# Editing a minibinder against an oomycete decarboxylase

## The starting design and its site

The starting design was a 68-residue minibinder modelled with two of its helices lying against the target, 2-oxo-4-hydroxy-4-carboxy-5-ureidoimidazoline decarboxylase from Oomycota. All structures and effects on binding described here were computed, and none was measured.

Target sequence: MNAPTVEPLNHLPADELAKKLLYCCGSQAWVQRMLTARPYLSMDDLIAKAAAADAQLSHADWKEAFAAHPEIGTKSKAISKWEAQEQRGASTAAETTLDQLAAGNQDYKARFGYIYIVCATGKSADEMLQILQRRLTHSAADELPVAAHEQSKITIIRLRKLVDEYVAS

Starting design: SNLSFIEVAMIVLARYFKRFLADPNDEDIKEAMINIYKYLQFDYMPEEFSDDDLELFAQIEDYFPHLR

On binder helix 1, F5, V8, I11 and V12 covered a largely nonpolar target surface that included A94, L98, L101, A125 and M128, while binder R15, Y16 and R19 faced target W82 and nearby glutamates. Helix 2 ran from target I79 along the target loop containing H69 to S76. Beyond it, binder Y44 and M45 reached target A120 and K161. Each candidate was made from, and compared with, the current lead, meaning the best design up to that point.

## The N-terminal loop and helix 2

The first candidate combined L3I with I36E and was predicted to bind worse than the starting design. Binder position 3 kept its main-chain hydrogen bond to target A125. I36 had grazed target L98, whereas E36 only skimmed target G73. A charge near a nonpolar patch may have been costly, but the effects of the edits could not be separated, and neither was kept.

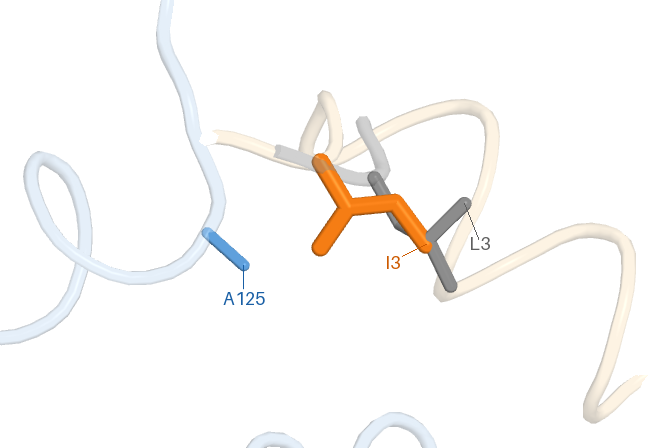
L3I beside target A125, with the old side chain in gray, the new one in orange and the target in blue. These views use one predicted model apiece and draw its polar contacts as dashes; a bond that most other predictions lack is treated as absent in the text.

N35A was expected to reduce affinity sharply and was discarded. Binder N35 had hydrogen-bonded to the backbone of target E71 and G73, which a methyl side chain cannot do. The edited binder could not be placed reliably on the target, so its contacts were unknown, but the asparagine plausibly held helix 2 in register with this loop.

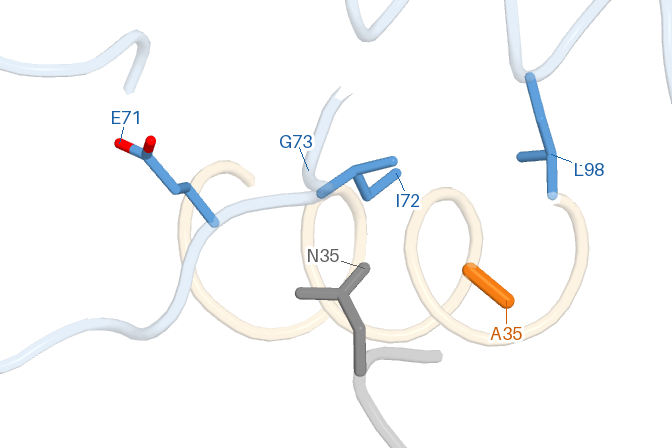
N35A laid onto the earlier design's pose, with target E71, I72, G73 and L98.

Together, E31D and A32Y were expected to enhance affinity, and this candidate became the current lead. Neither acid at binder position 31 made a lasting target contact. A32 had scarcely reached target I79, whereas Y32 lay against target T74, K75 and I79. Binder R19 also gained a salt bridge to target E83, although binder R15 and Y16 lost some packing. The larger ring probably filled unused space, but it was not tested alone.

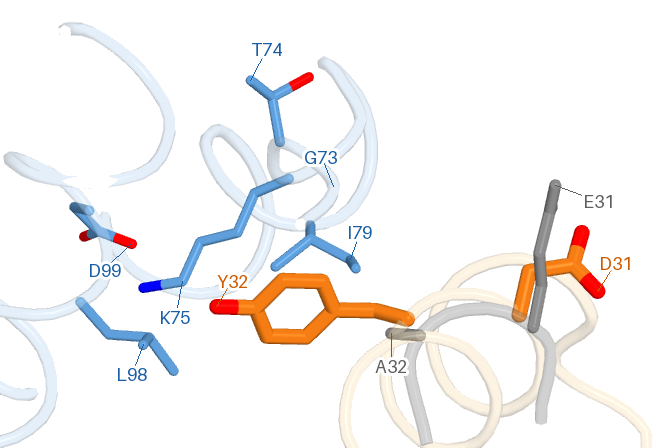
A32Y and E31D, with target residues including T74, K75 and I79.

## Helix 1 and the loops beyond helix 2

With A9L, the design was predicted to bind worse, so alanine stayed. A9 had made no persistent contact. L9 reached target L98, but binder I36 lost its packing against that same residue, suggesting that the added bulk displaced an existing contact.

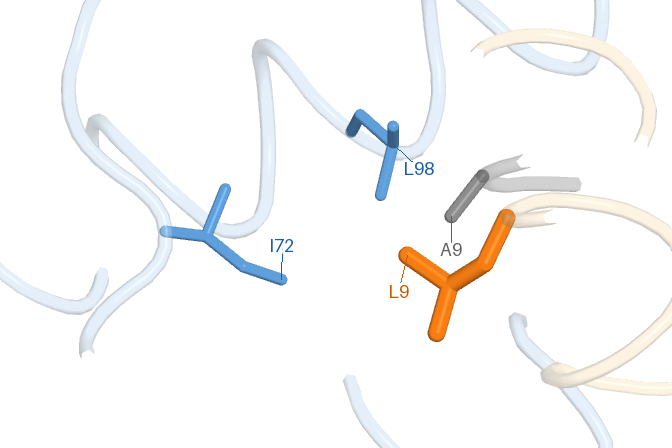
A9L with target I72 and L98.

R19K left predicted affinity essentially unchanged and was not adopted. Lysine still rested against target W82 but lacked arginine's salt bridge to target E83. That bridge apparently added little, as is common for ion pairs that compete with water.

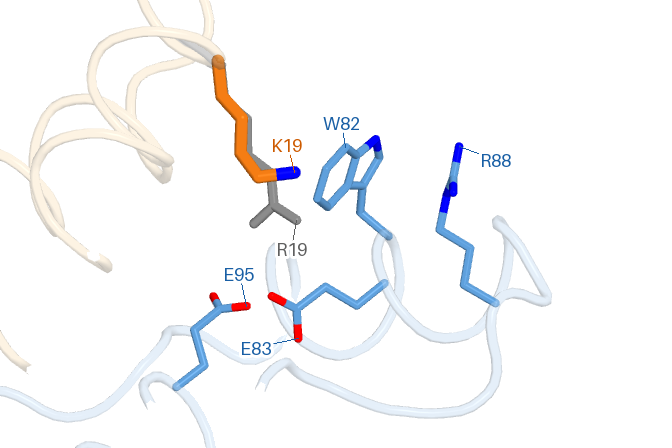
R19K with target W82, E83, R88 and E95.

The H66E candidate was predicted to bind about as well as the current lead and was set aside. Neither residue at this binder loop position engaged the target consistently, which probably explained the indifference to charge.

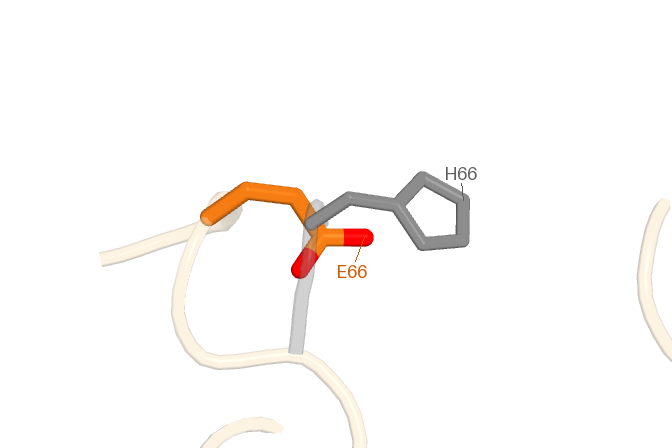
H66E, with no target residue near enough to be drawn.

No appreciable change in affinity was expected from Y44E, and tyrosine was retained. The ring had rested on target A120, which glutamate only brushed. Binder M45 also lost contact with target K161, while binder N35 gained packing against target I72. The ring at position 44 thus seemed dispensable in this design.

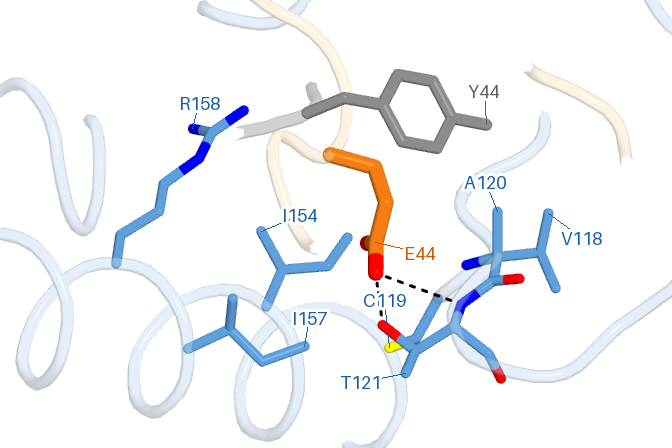
Y44E with target residues including A120, T121 and R158.

I11L was neutral for predicted binding and was not carried forward. Both isomers lay against target A94, suggesting that this nonpolar contact tolerated either branching pattern.

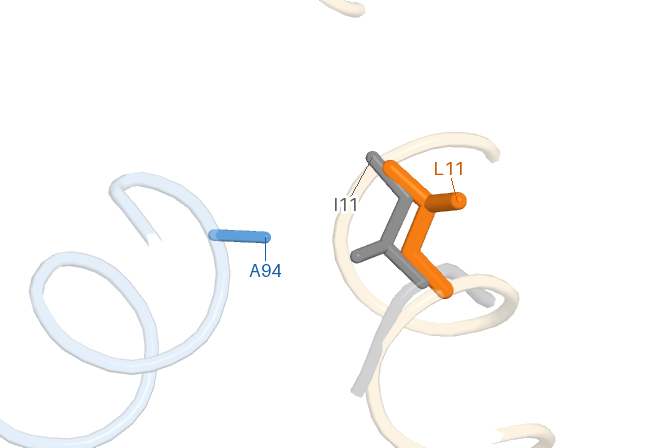
I11L with target A94.

The V12L candidate was predicted to bind far worse and was rejected. Valine had fitted against target A94, E95 and L98, and leucine no longer met A94. Binder V8 also lost target A125, binder I11 lost target A94, and the salt bridge from binder R19 opened. The longer side chain probably kept helix 1 from seating closely against the target's alanines.

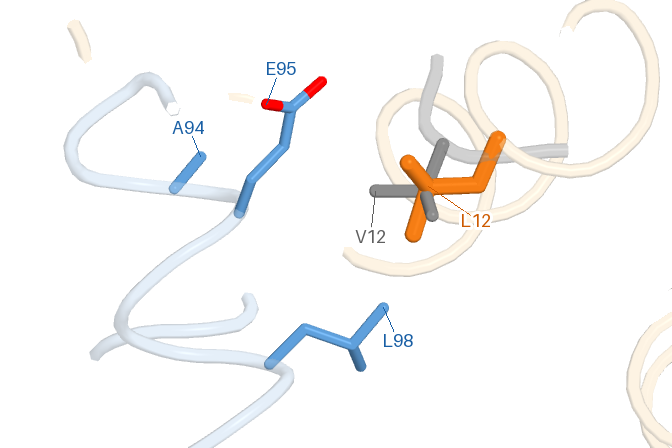
V12L with target A94, E95 and L98.

E48D made little difference to expected affinity and was not kept. Binder E48 had made only glancing contact with target T121, and the shorter aspartate had no stable partner, so there was apparently little to lose.

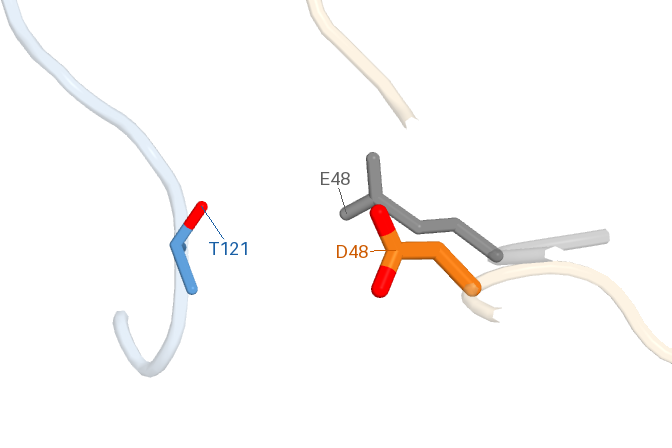
E48D with target T121.

## The C-terminal part of helix 2

D43Q was expected to enhance affinity and joined the current lead. Aspartate had formed a salt bridge with target R158. Glutamine gave this up, hydrogen-bonded to the backbone of target V118 and A120, and rested against A120. Binder Y44 gained a hydrogen bond to the backbone of that same alanine, and binder F5 gained contact with target A125. The longer reach and donor group of the amide probably secured this target loop well enough to outweigh the lost ion pair.

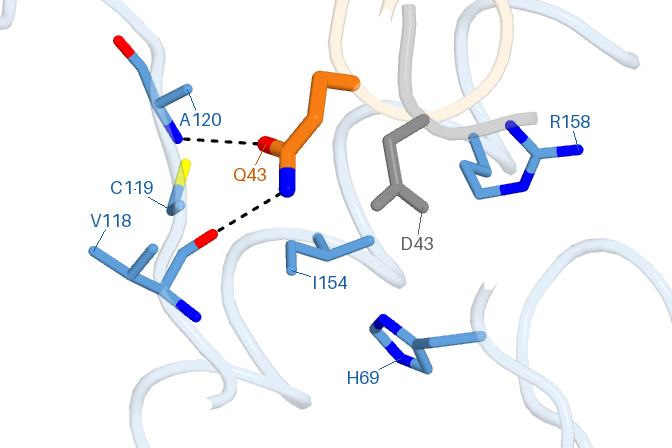
D43Q with target residues including V118, A120 and R158.

A candidate carrying I11M and I36Y was predicted to bind much worse, and both edits were dropped. Y36 pressed against target I72 and L98, where isoleucine had only grazed L98. M11, however, lost the contact that I11 had made with target A94, and binder V8 and V12 came away from target A125 and A94, respectively. As with V12L, extra bulk may have unseated helix 1, though either edit could have been responsible.

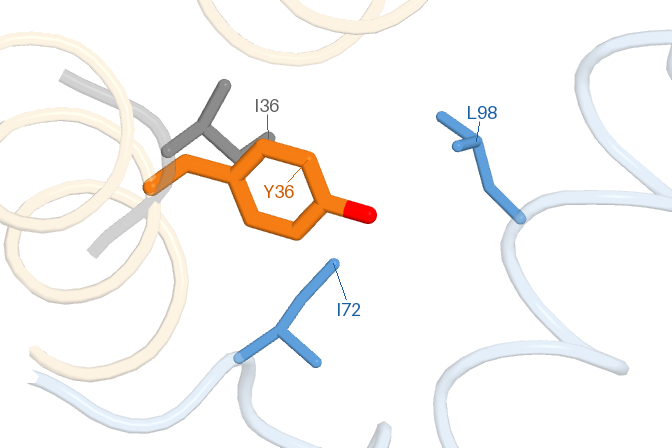
I36Y with target I72 and L98.

With Q41E, the design was predicted to bind better, and it became the current lead. The main chain of binder Q41 had hydrogen-bonded to target K161. E41 kept that bond, added a similar one to target R158, and formed salt bridges with both residues. The carboxylate appeared to complement this basic patch, restoring the charge partner that target R158 had lost through D43Q.

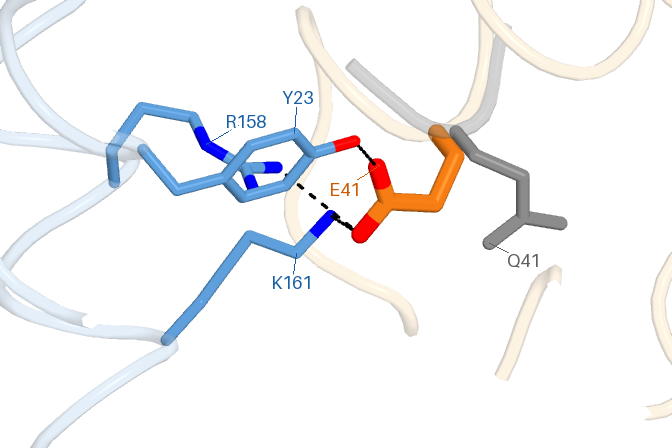
Q41E with target Y23, R158 and K161.

## The helix 1 face and the ends of helix 2

The pair V8Y and D28L was expected to reduce affinity and was not retained. Y8 added target T97 to valine's contacts with target A94 and A125, but binder F5 lost target L98. L28 stayed against target S76 and I79 without aspartate's hydrogen bond to S76. Crowding around helix 1, the missing polar contact, or both could have accounted for the result.

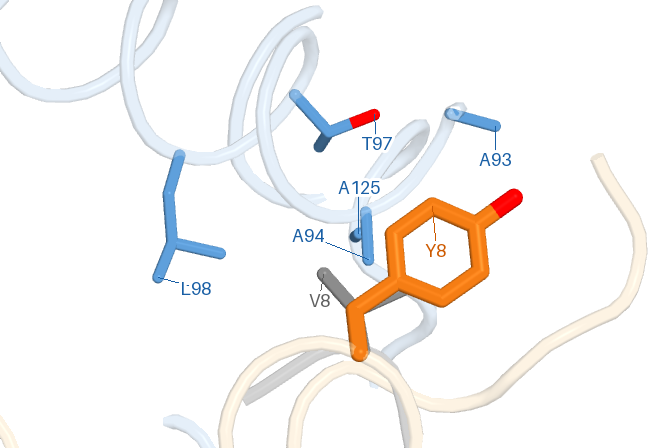
V8Y with target residues including A94, T97 and A125.

S1M with R15K left predicted binding much as it was, and neither was adopted. Binder position 1 remained at the fringe of target D126. R15 had lain against and hydrogen-bonded to target T92 while pairing with target E95, whereas K15 formed salt bridges with target E83 and E95. Either cation seemed to suit this acidic surface.

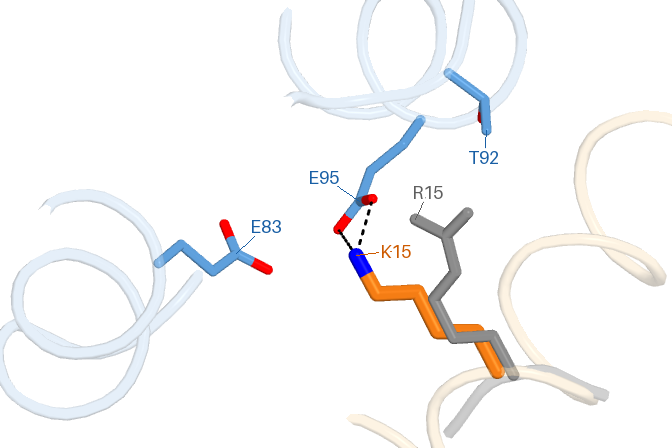
R15K with target E83, T92 and E95.

The candidate with R19Q and E48H was predicted to bind on a par with the current lead and did not replace it. Q19 kept the contact with target W82 but lost the salt bridge to target E83, again suggesting that the bridge was optional. H48, like glutamate, only skimmed target T121.

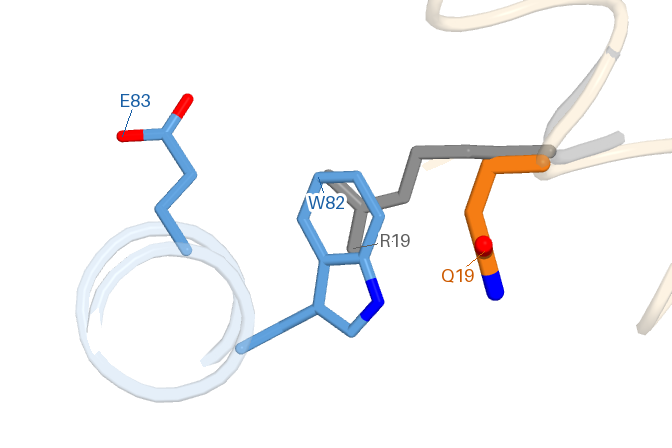
R19Q with target W82 and E83.

Y16M had no clear effect on expected affinity, and tyrosine stayed. Y16 had rested on target I79 and hydrogen-bonded to target E83 and E95, whereas methionine merely brushed those glutamates. The contacts did not explain why this loss was tolerated.

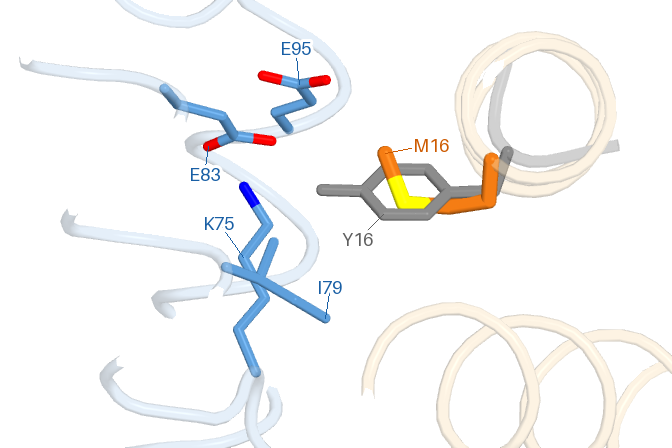
Y16M with target K75, I79, E83 and E95.

E41Q with Q43E, an exchange of acid and amide, was expected to leave affinity about level and was not carried forward. Binder Q41 no longer engaged target R158 or K161. E43 gave up the hydrogen bonds to target V118 and A120, but took over the salt bridge to target R158, hydrogen-bonded to target H69 and lay against H69 and P70. These new contacts plausibly offset the losses.

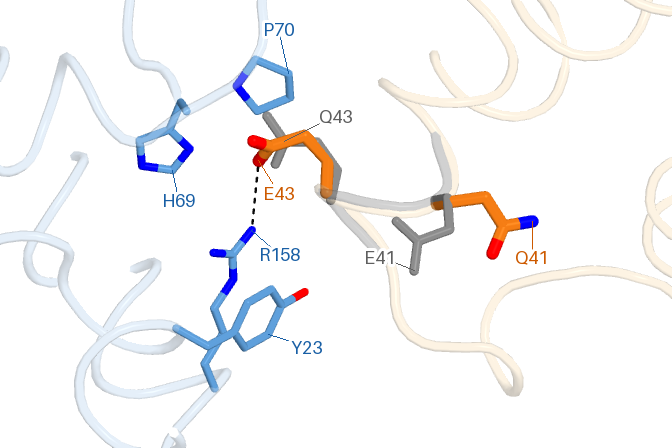
Q43E and E41Q, with the old binder laid onto the new pose beside target Y23, H69, P70 and R158.

## The interface as a whole

The best design overall was the Q41E candidate, which also carried E31D, A32Y and D43Q. It was predicted to bind far better than the starting design, and its interface was modelled with confidence.

Final design: SNLSFIEVAMIVLARYFKRFLADPNDEDIKDYMINIYKYLEFQYMPEEFSDDDLELFAQIEDYFPHLR

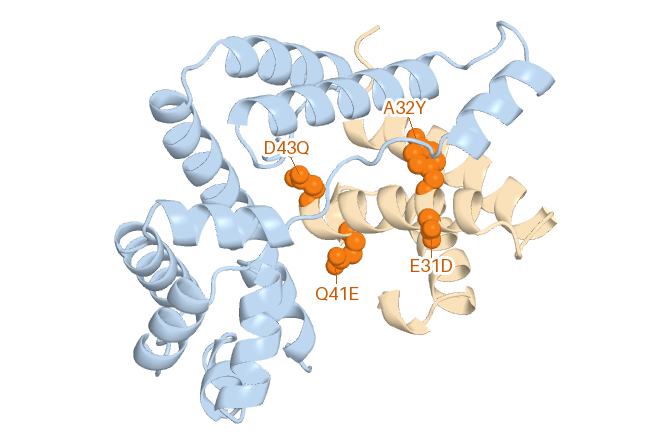
The final complex, with the target in pale blue, the binder in pale orange and the side chains that differ from the start as orange spheres.

Against target A94, L98 and A125, the predictions favored compact nonpolar side chains alongside binder F5: V8, A9, V12, I36, and isoleucine or leucine at position 11. Every candidate that enlarged position 8, 9, 12 or 36, or put a charge at 36, was predicted to bind worse, although only A9L and V12L were tested singly.

Along helix 2, the predictions favored amides able to hydrogen-bond to target backbone, above all binder N35 and also Q43, together with Y32 against target T74 and K75, an edit tested only with E31D. They also favored a glutamate within reach of target R158, at binder position 41 or 43, with glutamine at the other. Binder positions 1, 15, 16, 19, 44, 48 and 66 tolerated the edits tried without a predicted gain. The clearest changes to avoid, by these predictions, were removing the N35 amide and adding bulk where helix 1 already sat close to the target.